# Fitting a minibinder to ribosomal protein uL18

A protein surface that mixes aromatic rings, aliphatic side chains and polar groups poses a chemical problem. A binder must cover the nonpolar parts while replacing the hydrogen bonds that the polar parts make with water. The target here, the large ribosomal subunit protein uL18 from *Bartonella henselae*, presents such a surface across its strands and neighboring loops.

Target sequence: MVSSKDIIQRRARRVRRRIKMVSGNRLRLSIYRSNQNIYAQIIDDLRGCTLVSASTLDGDLKKSLKSGSDKEAAFAVGKLIAERAKKAGVNEVVFDRGAYVYHGRVKALAEAAREGGLNF

Starting minibinder, 83 residues: QEPTLRELHALAMELAEELSRRGKSARALELIQSGLPLGDRAEAEGFRDPERAERRFERLIERRPQLREPIELARRAYREVVQ

Here is the predicted structure of the unmutated complex.
Amino acid sequence: MVSSKDIIQRRARRVRRRIKMVSGNRLRLSIYRSNQNIYAQIIDDLRGCTLVSASTLDGDLKKSLKSGSDKEAAFAVGKLIAERAKKAGVNEVVFDRGAYVYHGRVKALAEAAREGGLNF
Amino acid sequence: QEPTLRELHALAMELAEELSRRGKSARALELIQSGLPLGDRAEAEGFRDPERAERRFERLIERRPQLREPIELARRAYREVVQ
Repeated sequence: MVSSKDIIQRRARRVRRRIKMVSGNRLRLSIYRSNQNIYAQIIDDLRGCTLVSASTLDGDLKKSLKSGSDKEAAFAVGKLIAERAKKAGVNEVVFDRGAYVYHGRVKALAEAAREGGLNF
Repeated sequence: QEPTLRELHALAMELAEELSRRGKSARALELIQSGLPLGDRAEAEGFRDPERAERRFERLIERRPQLREPIELARRAYREVVQ
């Protein structure tokens, strides 16, 4: 005879597994920043690959930006990742700020991406 | 010691930043556009020894053949950086 605690635990595991399956299917907007550059990627974690990327290394941005690491650069990267996402048919993502605080450059990139049409 | 994708992603971040620092922005861009996610550079320790790194690249390709092209780009960038 299985105990009541075992039944409750098995149910919790089933619920968690279902939630993980649904969450794991979503594309993830990930950012990285350094002293020199800002990077944005839209990652398909199920396939283990990046579908769309934009960064301050892109020639489109490099010619028009004075710095690769300020809020203006972050905003430009956010706009570019959103434009490229639209062309790739990507409309909804989960925003992954990693260990960064939602402020400054991180916030500027996110707001620009939303203005460009990404939902998160 | 089996290499992880997380370690590869961390190495890709380090390589991109080092290539950019050396003024090789086109090479850094090629790497980050290859479809390989970037990760936290702190996890790239498994690639410190070049001879072991070569075996680790081969094992990663064997485990994930669909990622052969981006892993080969990282391998080439690695050789450029450590030389």

All structures and binding changes described here come from computational prediction, not from measurement. Each variant is compared with the parent sequence, the best design up to that point, and its substitutions are carried forward only where stated.

In the starting design, the binder's first helix lies against target Tyr32, Tyr39, Ser34 and Asn37. Its second helix reaches target Tyr39, Leu57, Asp58 and Lys62, and the following loop runs along target Tyr32, Gln41, Ile43 and residues 48 to 50.

## The two contact helices and their surroundings

Changing binder Met13 to Phe and Ser25 to Thr is predicted to improve binding. In the first helix, Phe13 rests against target Tyr32 and Tyr39 as methionine did, but offers them a rigid aromatic face. In the second, Thr25 trades serine's hydrogen bond to target Lys62 for packing against Lys62 and Leu57. Either change could help by burying nonpolar surface. Both enter the parent sequence.

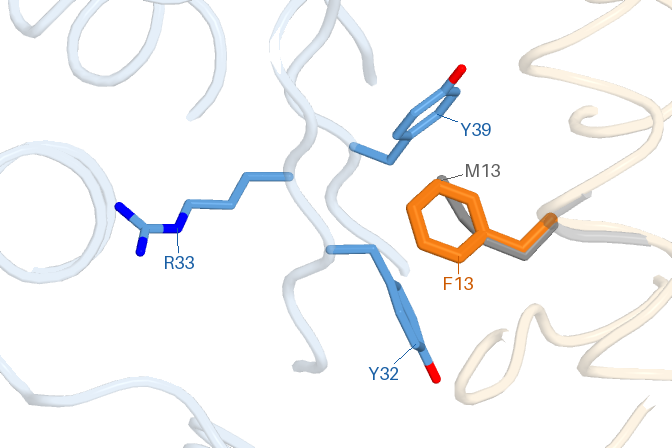
Met13 to Phe near target Tyr32, Arg33 and Tyr39, with the old binder laid onto the new pose, the old side chain gray, the new one orange and target residues blue. Only one of the repeated predictions is pictured each time, with dashes for its possible hydrogen bonds; only those that persist from model to model count as bonds in the text.

With binder Glu17 to Gln and Ala42 to Pro, predicted binding is far weaker. Glu17, in the first helix, hydrogen-bonds to target Ser34, Asn37 and Tyr39, whereas Gln17 only leans against Ser34. An amide lacks the carboxylate's charge and replaces an acceptor with a donor, which may suit this cluster poorly. Loop position 42 makes no lasting contact in either form, but proline could also distort the backbone.

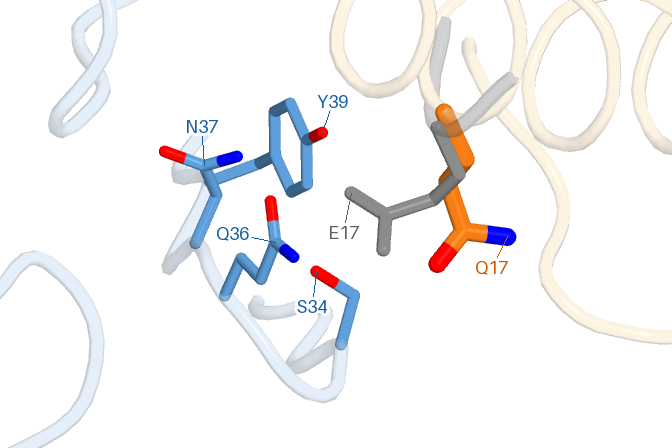
Glu17 to Gln beside target Ser34, Gln36, Asn37 and Tyr39.

The variant with binder Arg6 to Tyr and Thr25 to Phe ranks about level with the parent sequence. Position 6, in the first helix, stays clear of the target. Phe25 keeps the contact with target Lys62 but loses Leu57, which binder Ala28 and Ile32 now touch, while the backbone of binder Arg21 bonds to target Gln36. These shifts may offset one another.

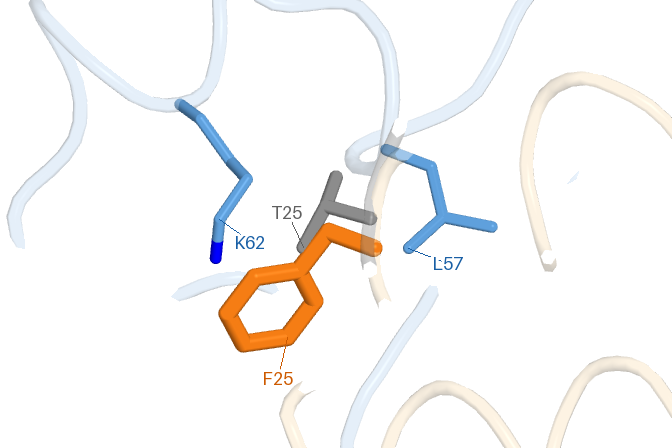
Thr25 to Phe beside target Leu57 and Lys62.

Two loop substitutions in the binder, Ala42 to Ile and Leu67 to Phe, are expected to reduce affinity sharply. The model cannot place this variant reliably. In the parent sequence, Ala42 has no regular target partner and Leu67 only grazes target Gly48, so the contacts do not explain the result. Added bulk might disturb either loop.

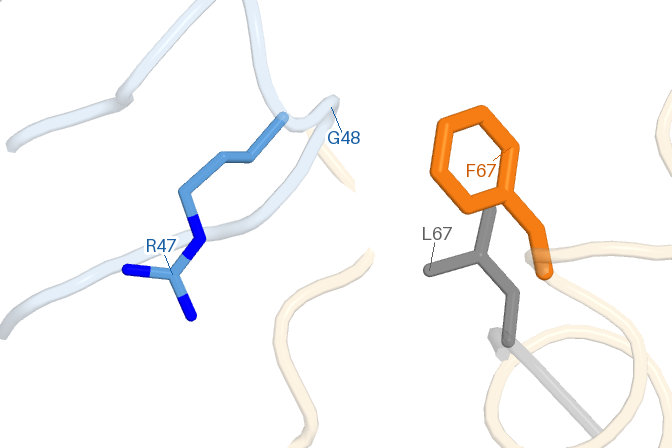
Leu67 to Phe near target Arg47 and Gly48.

Binder Ile32 to Val, made alone, is predicted to improve binding. Isoleucine at this second-helix position lies against target Tyr39. Valine keeps that contact and adds target Leu57, which binder Ala28 also reaches. Removing one carbon plausibly lets the helix settle closer while remaining hydrophobic. Val32 joins the parent sequence.

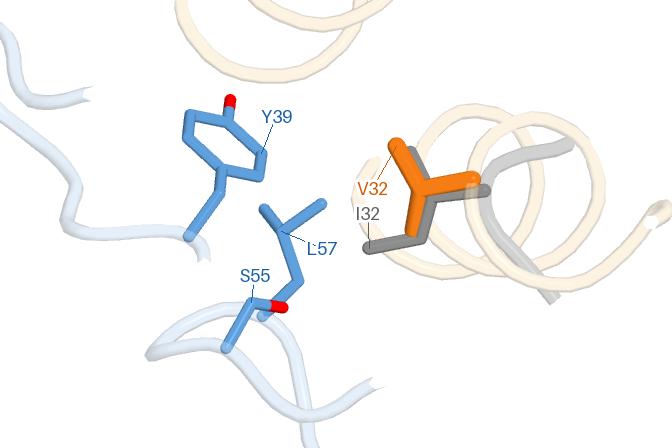
Ile32 to Val among target Tyr39, Ser55 and Leu57.

## The loops and the first helix

Predicted binding is essentially unchanged by binder Leu67 to Gln with Pro70 to Ala. Gln67 turns a glancing contact into a hydrogen bond to the backbone of target Gly48, while position 70, in the fourth helix, remains out of contact. A hydrogen bond at the rim may gain little because water can supply the same interaction.

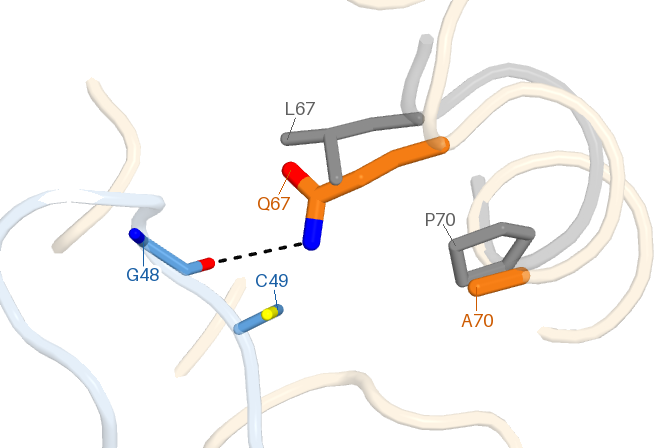
Leu67 to Gln and Pro70 to Ala, with target Gly48 and Cys49.

Binder Leu36 to Phe makes the design much less likely to bind, by the model. Both residues form a backbone hydrogen bond from the loop to target Gln41, so the contacts leave the loss unexplained. One inference is that leucine's shape helps support the loop in a way that a flat ring cannot.

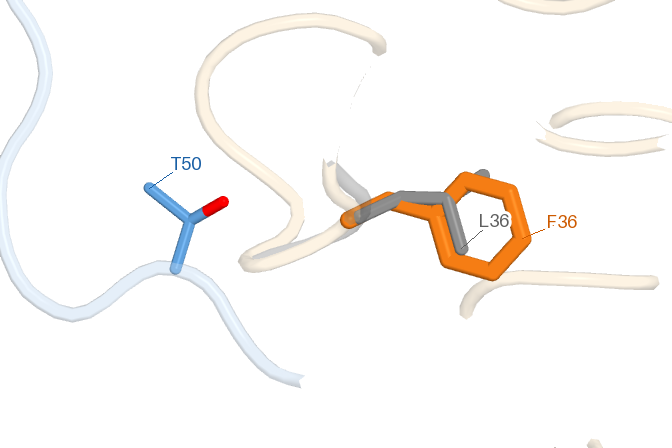
Leu36 to Phe near target Thr50.

Combining binder Glu17 to Gln with Leu38 to Ser is predicted to impair binding severely, and no dependable bound structure emerges. In the parent sequence, Glu17's network now includes target Gln36. Leu38, in the loop, nestles against target Tyr32, Tyr39 and Gln41, and its backbone bonds to Tyr32 and Gln41. Small, polar serine would cover those rings poorly, but either substitution could be responsible.

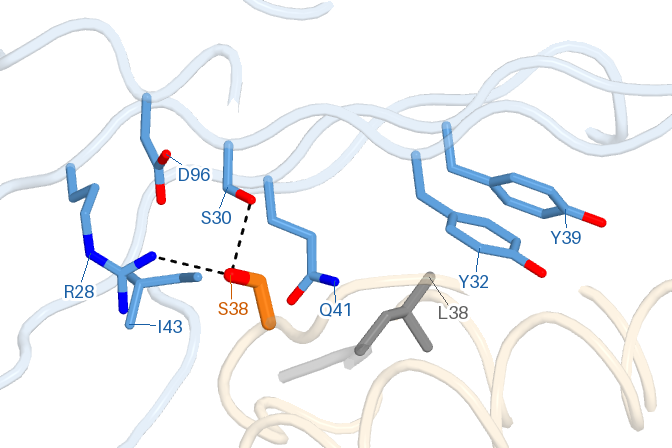
Leu38 to Ser, with surrounding target residues including Tyr32, Tyr39, Gln41 and Ile43.

The variant carrying binder Phe13 to Ile and Leu36 to Ile ranks worse. Ile13 still meets target Tyr32 and Tyr39, and Ile36 keeps the backbone bond to target Gln41. However, binder Leu38 loses its packing and hydrogen bond with target Tyr32, and binder Thr25 parts from target Lys62. Branching next to the backbone at either position may shift how the binder sits.

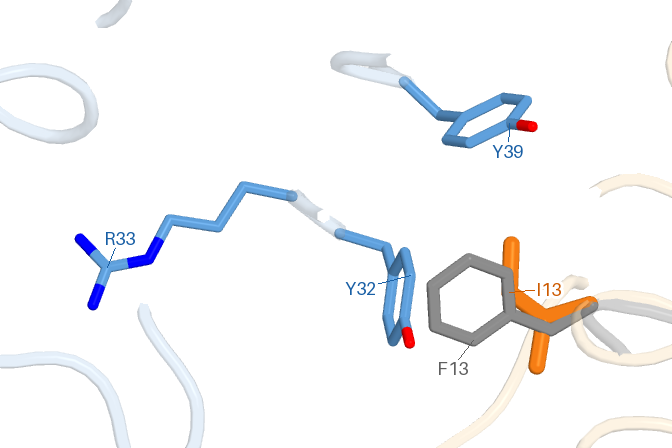
Phe13 to Ile beside target Tyr32, Arg33 and Tyr39.

Binder Glu45 to Gly with Leu67 to Gln is expected to leave affinity about the same. Gln67 again bonds to the backbone of target Gly48. Loop position 45 has no persistent partner before or after, so removing its charge costs no contact.

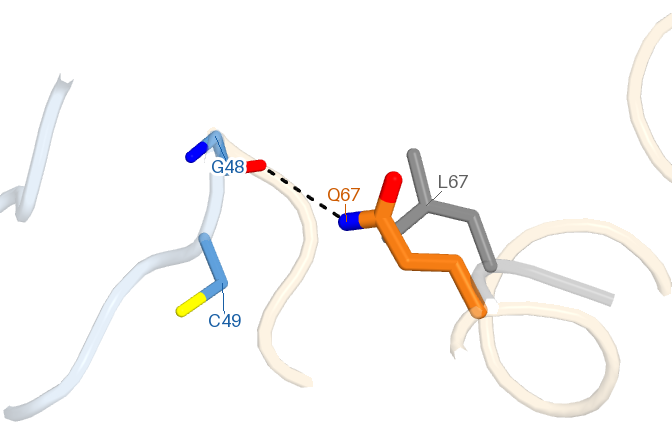
Leu67 to Gln, in the variant with Gly45, beside target Gly48 and Cys49.

Pairing binder Glu51 to Ala with Leu67 to Gln makes no appreciable difference to predicted binding. Position 51, in the third helix, does not engage the target. The bond from Gln67 to target Gly48 recurs, showing that a reproducible contact need not bring a predicted gain.

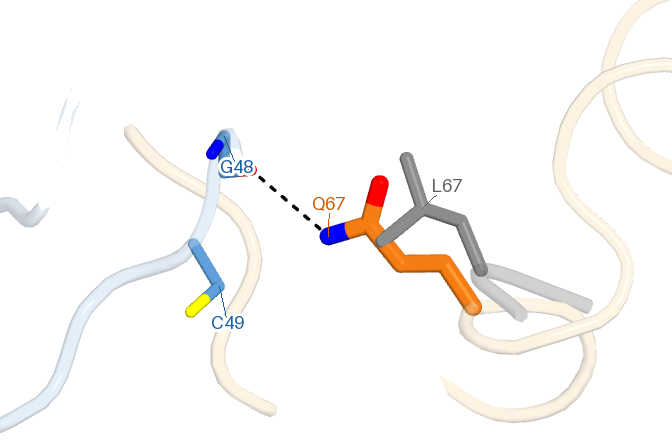
Leu67 to Gln, in the variant with Ala51, beside target Gly48 and Cys49.

For binder Glu17 to Tyr with Asp40 to Ile, predicted binding is much weaker. The placement on the target becomes uncertain. A bulky phenol is unlikely to reproduce glutamate's bonds to target Ser34, Gln36, Asn37 and Tyr39. Asp40 only brushes target Tyr32, although replacing it with a hydrophobic residue could also unsettle the loop.

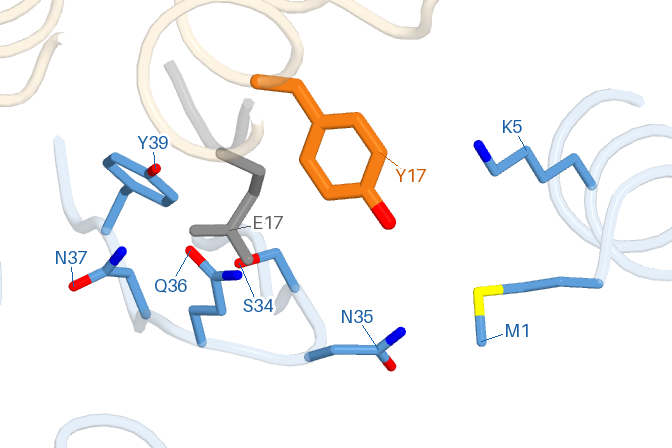
Glu17 to Tyr, with nearby target residues including Ser34, Gln36, Asn37 and Tyr39.

Binder Ala10 to Gly together with Lys24 to Arg is expected to enhance affinity. Neither position 10, in the first helix, nor position 24, in the turn after it, holds a contact with the target before or after. Binder Leu38 even loses its backbone bond to target Tyr32, so the contacts do not account for the gain. Both substitutions pass into the parent sequence.

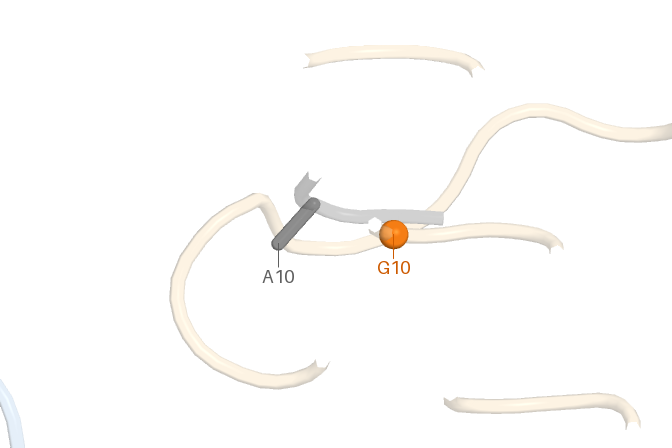
Ala10 to Gly, with no target residue close enough to be drawn.

## Around the loop that meets the strands

The variant with binder Arg6 to Lys and Pro37 to Ala ranks far worse. The model finds no convincing arrangement for the complex. In the parent sequence, Pro37 fits against target Ile43, Gly48 and Cys49, and its ring restrains the loop. Alanine offers less surface and more freedom, making it the likelier cause than the conservative change at Arg6, which lies out of contact.

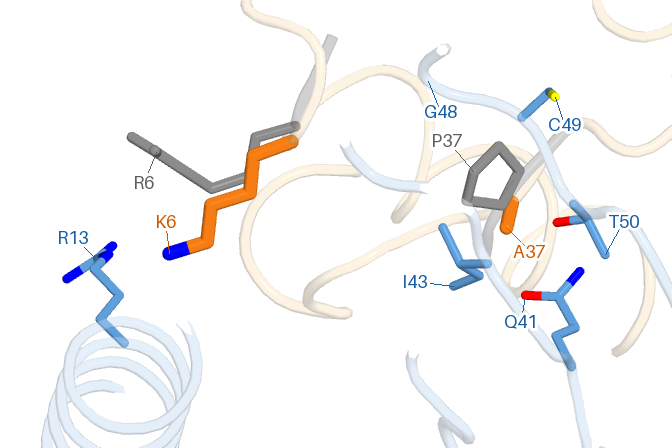
Pro37 to Ala and Arg6 to Lys, with the variant laid onto the earlier design's pose and target residues including Ile43, Gly48 and Cys49.

Binder Gly35 to Ser with Glu45 to Trp is predicted to impair binding greatly. Loop position 35 keeps its backbone-to-backbone bond with target Thr50, and position 45 remains unengaged. Yet binder Ala16 loses contact with target Tyr39, and binder Glu17 loses its bonds to target Gln36. Glycine may permit a loop geometry that serine strains, though tryptophan could contribute.

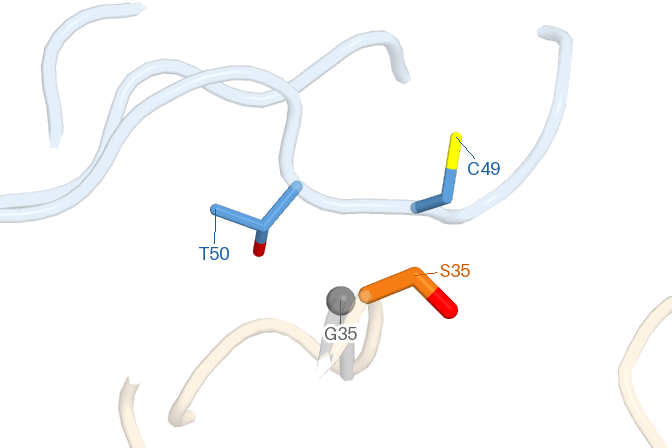
Gly35 to Ser beside target Cys49 and Thr50.

Binder Glu45 to Tyr alone ranks about the same as the parent sequence. Neither side chain settles against the target. This tolerance of an aromatic residue points toward Ser35 as the problem in the preceding variant, without proving it.

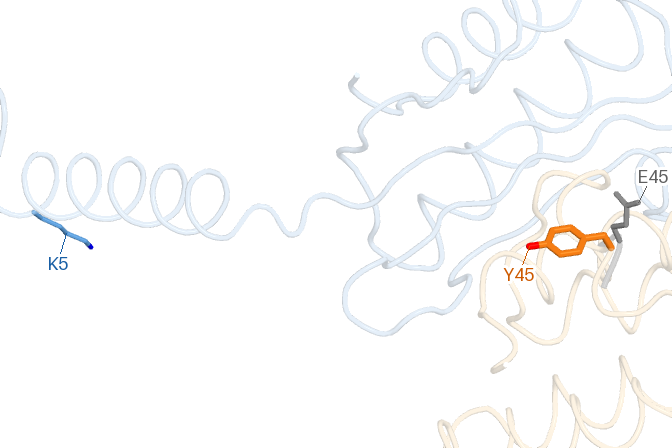
Glu45 to Tyr near target Lys5.

With binder Ser20 to Glu and Leu38 to Tyr, the design is far less likely to bind, by the model. Position 20, in the first helix, exchanges its hydrogen bond to target Asn37 for contact with target Leu57 and a salt bridge to target Lys62. Tyr38 leaves target Tyr32, Tyr39 and Gln41 for Gly48, and binder Arg41 moves against Tyr32. Binder Ala16 also loses target Tyr39, and binder Glu17 loses target Gln36. The binder appears to shift, and the new contacts seem unable to replace the old.

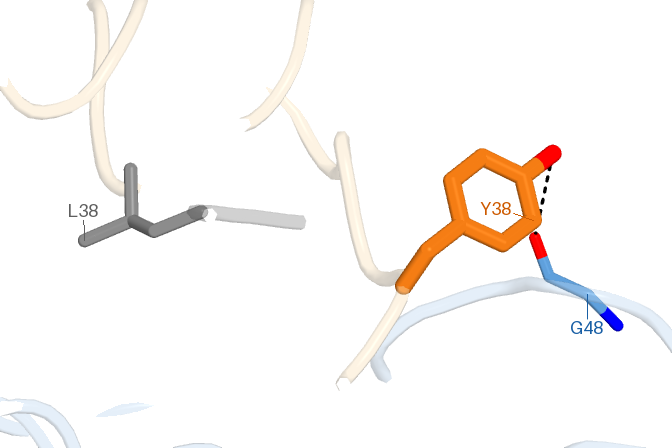
Leu38 to Tyr near target Gly48, with the old binder laid onto the new pose.

## The assembled interface

The best design carries Ala10 to Gly, Met13 to Phe, Lys24 to Arg, Ser25 to Thr and Ile32 to Val. Its predicted binding is far stronger than that of the starting design, and its interface is modelled with confidence.

Final sequence: QEPTLRELHGLAFELAEELSRRGRTARALELVQSGLPLGDRAEAEGFRDPERAERRFERLIERRPQLREPIELARRAYREVVQ

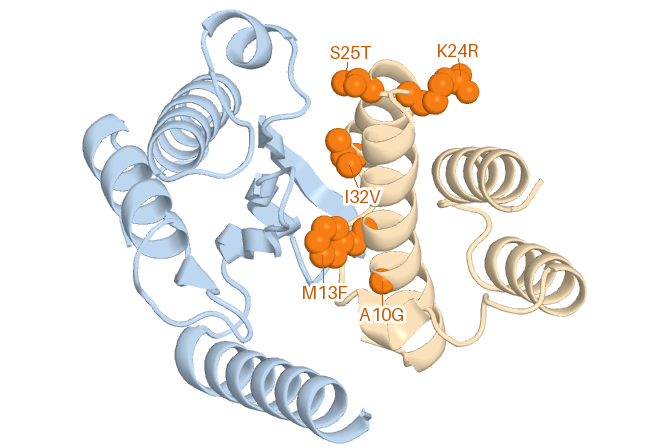
The whole final complex, with the target pale blue, the binder pale orange and side chains that differ from the start as orange spheres.

The predictions favor nonpolar cover for target Tyr32, Tyr39 and Leu57. Binder Phe13 and Leu38 meet both tyrosines, Ala16 meets Tyr39, and compact Val32 bridges Tyr39 and Leu57. Binder Thr25, Ala28 and Leu29 complete the cover of Leu57. Among the gains, only that of Val32 is isolated.

For the polar groups, the predictions favor keeping binder Glu17 against target Ser34, Gln36, Asn37 and Tyr39, with small, polar binder Ser20 beside Asn37. Binder Gln33 bonds to target Asp58, binder Ala42 meets target Gln9, and binder Glu43 forms a salt bridge with target Arg13, although the worth of these contacts is not tested separately.

The predictions also favor preserving the binder's Gly35, Leu36, Pro37 and Leu38, which present backbone groups to target Thr50 and Gln41 and a proline ring to target Ile43. Phenylalanine at binder position 36 is the clearest thing to avoid. Replacing Glu17, Gly35, Pro37, Leu38 or Ala42 also looks risky, though that evidence comes from paired substitutions. Changes at binder positions 45, 51 and 70, or a rim hydrogen bond from position 67, offer little predicted benefit.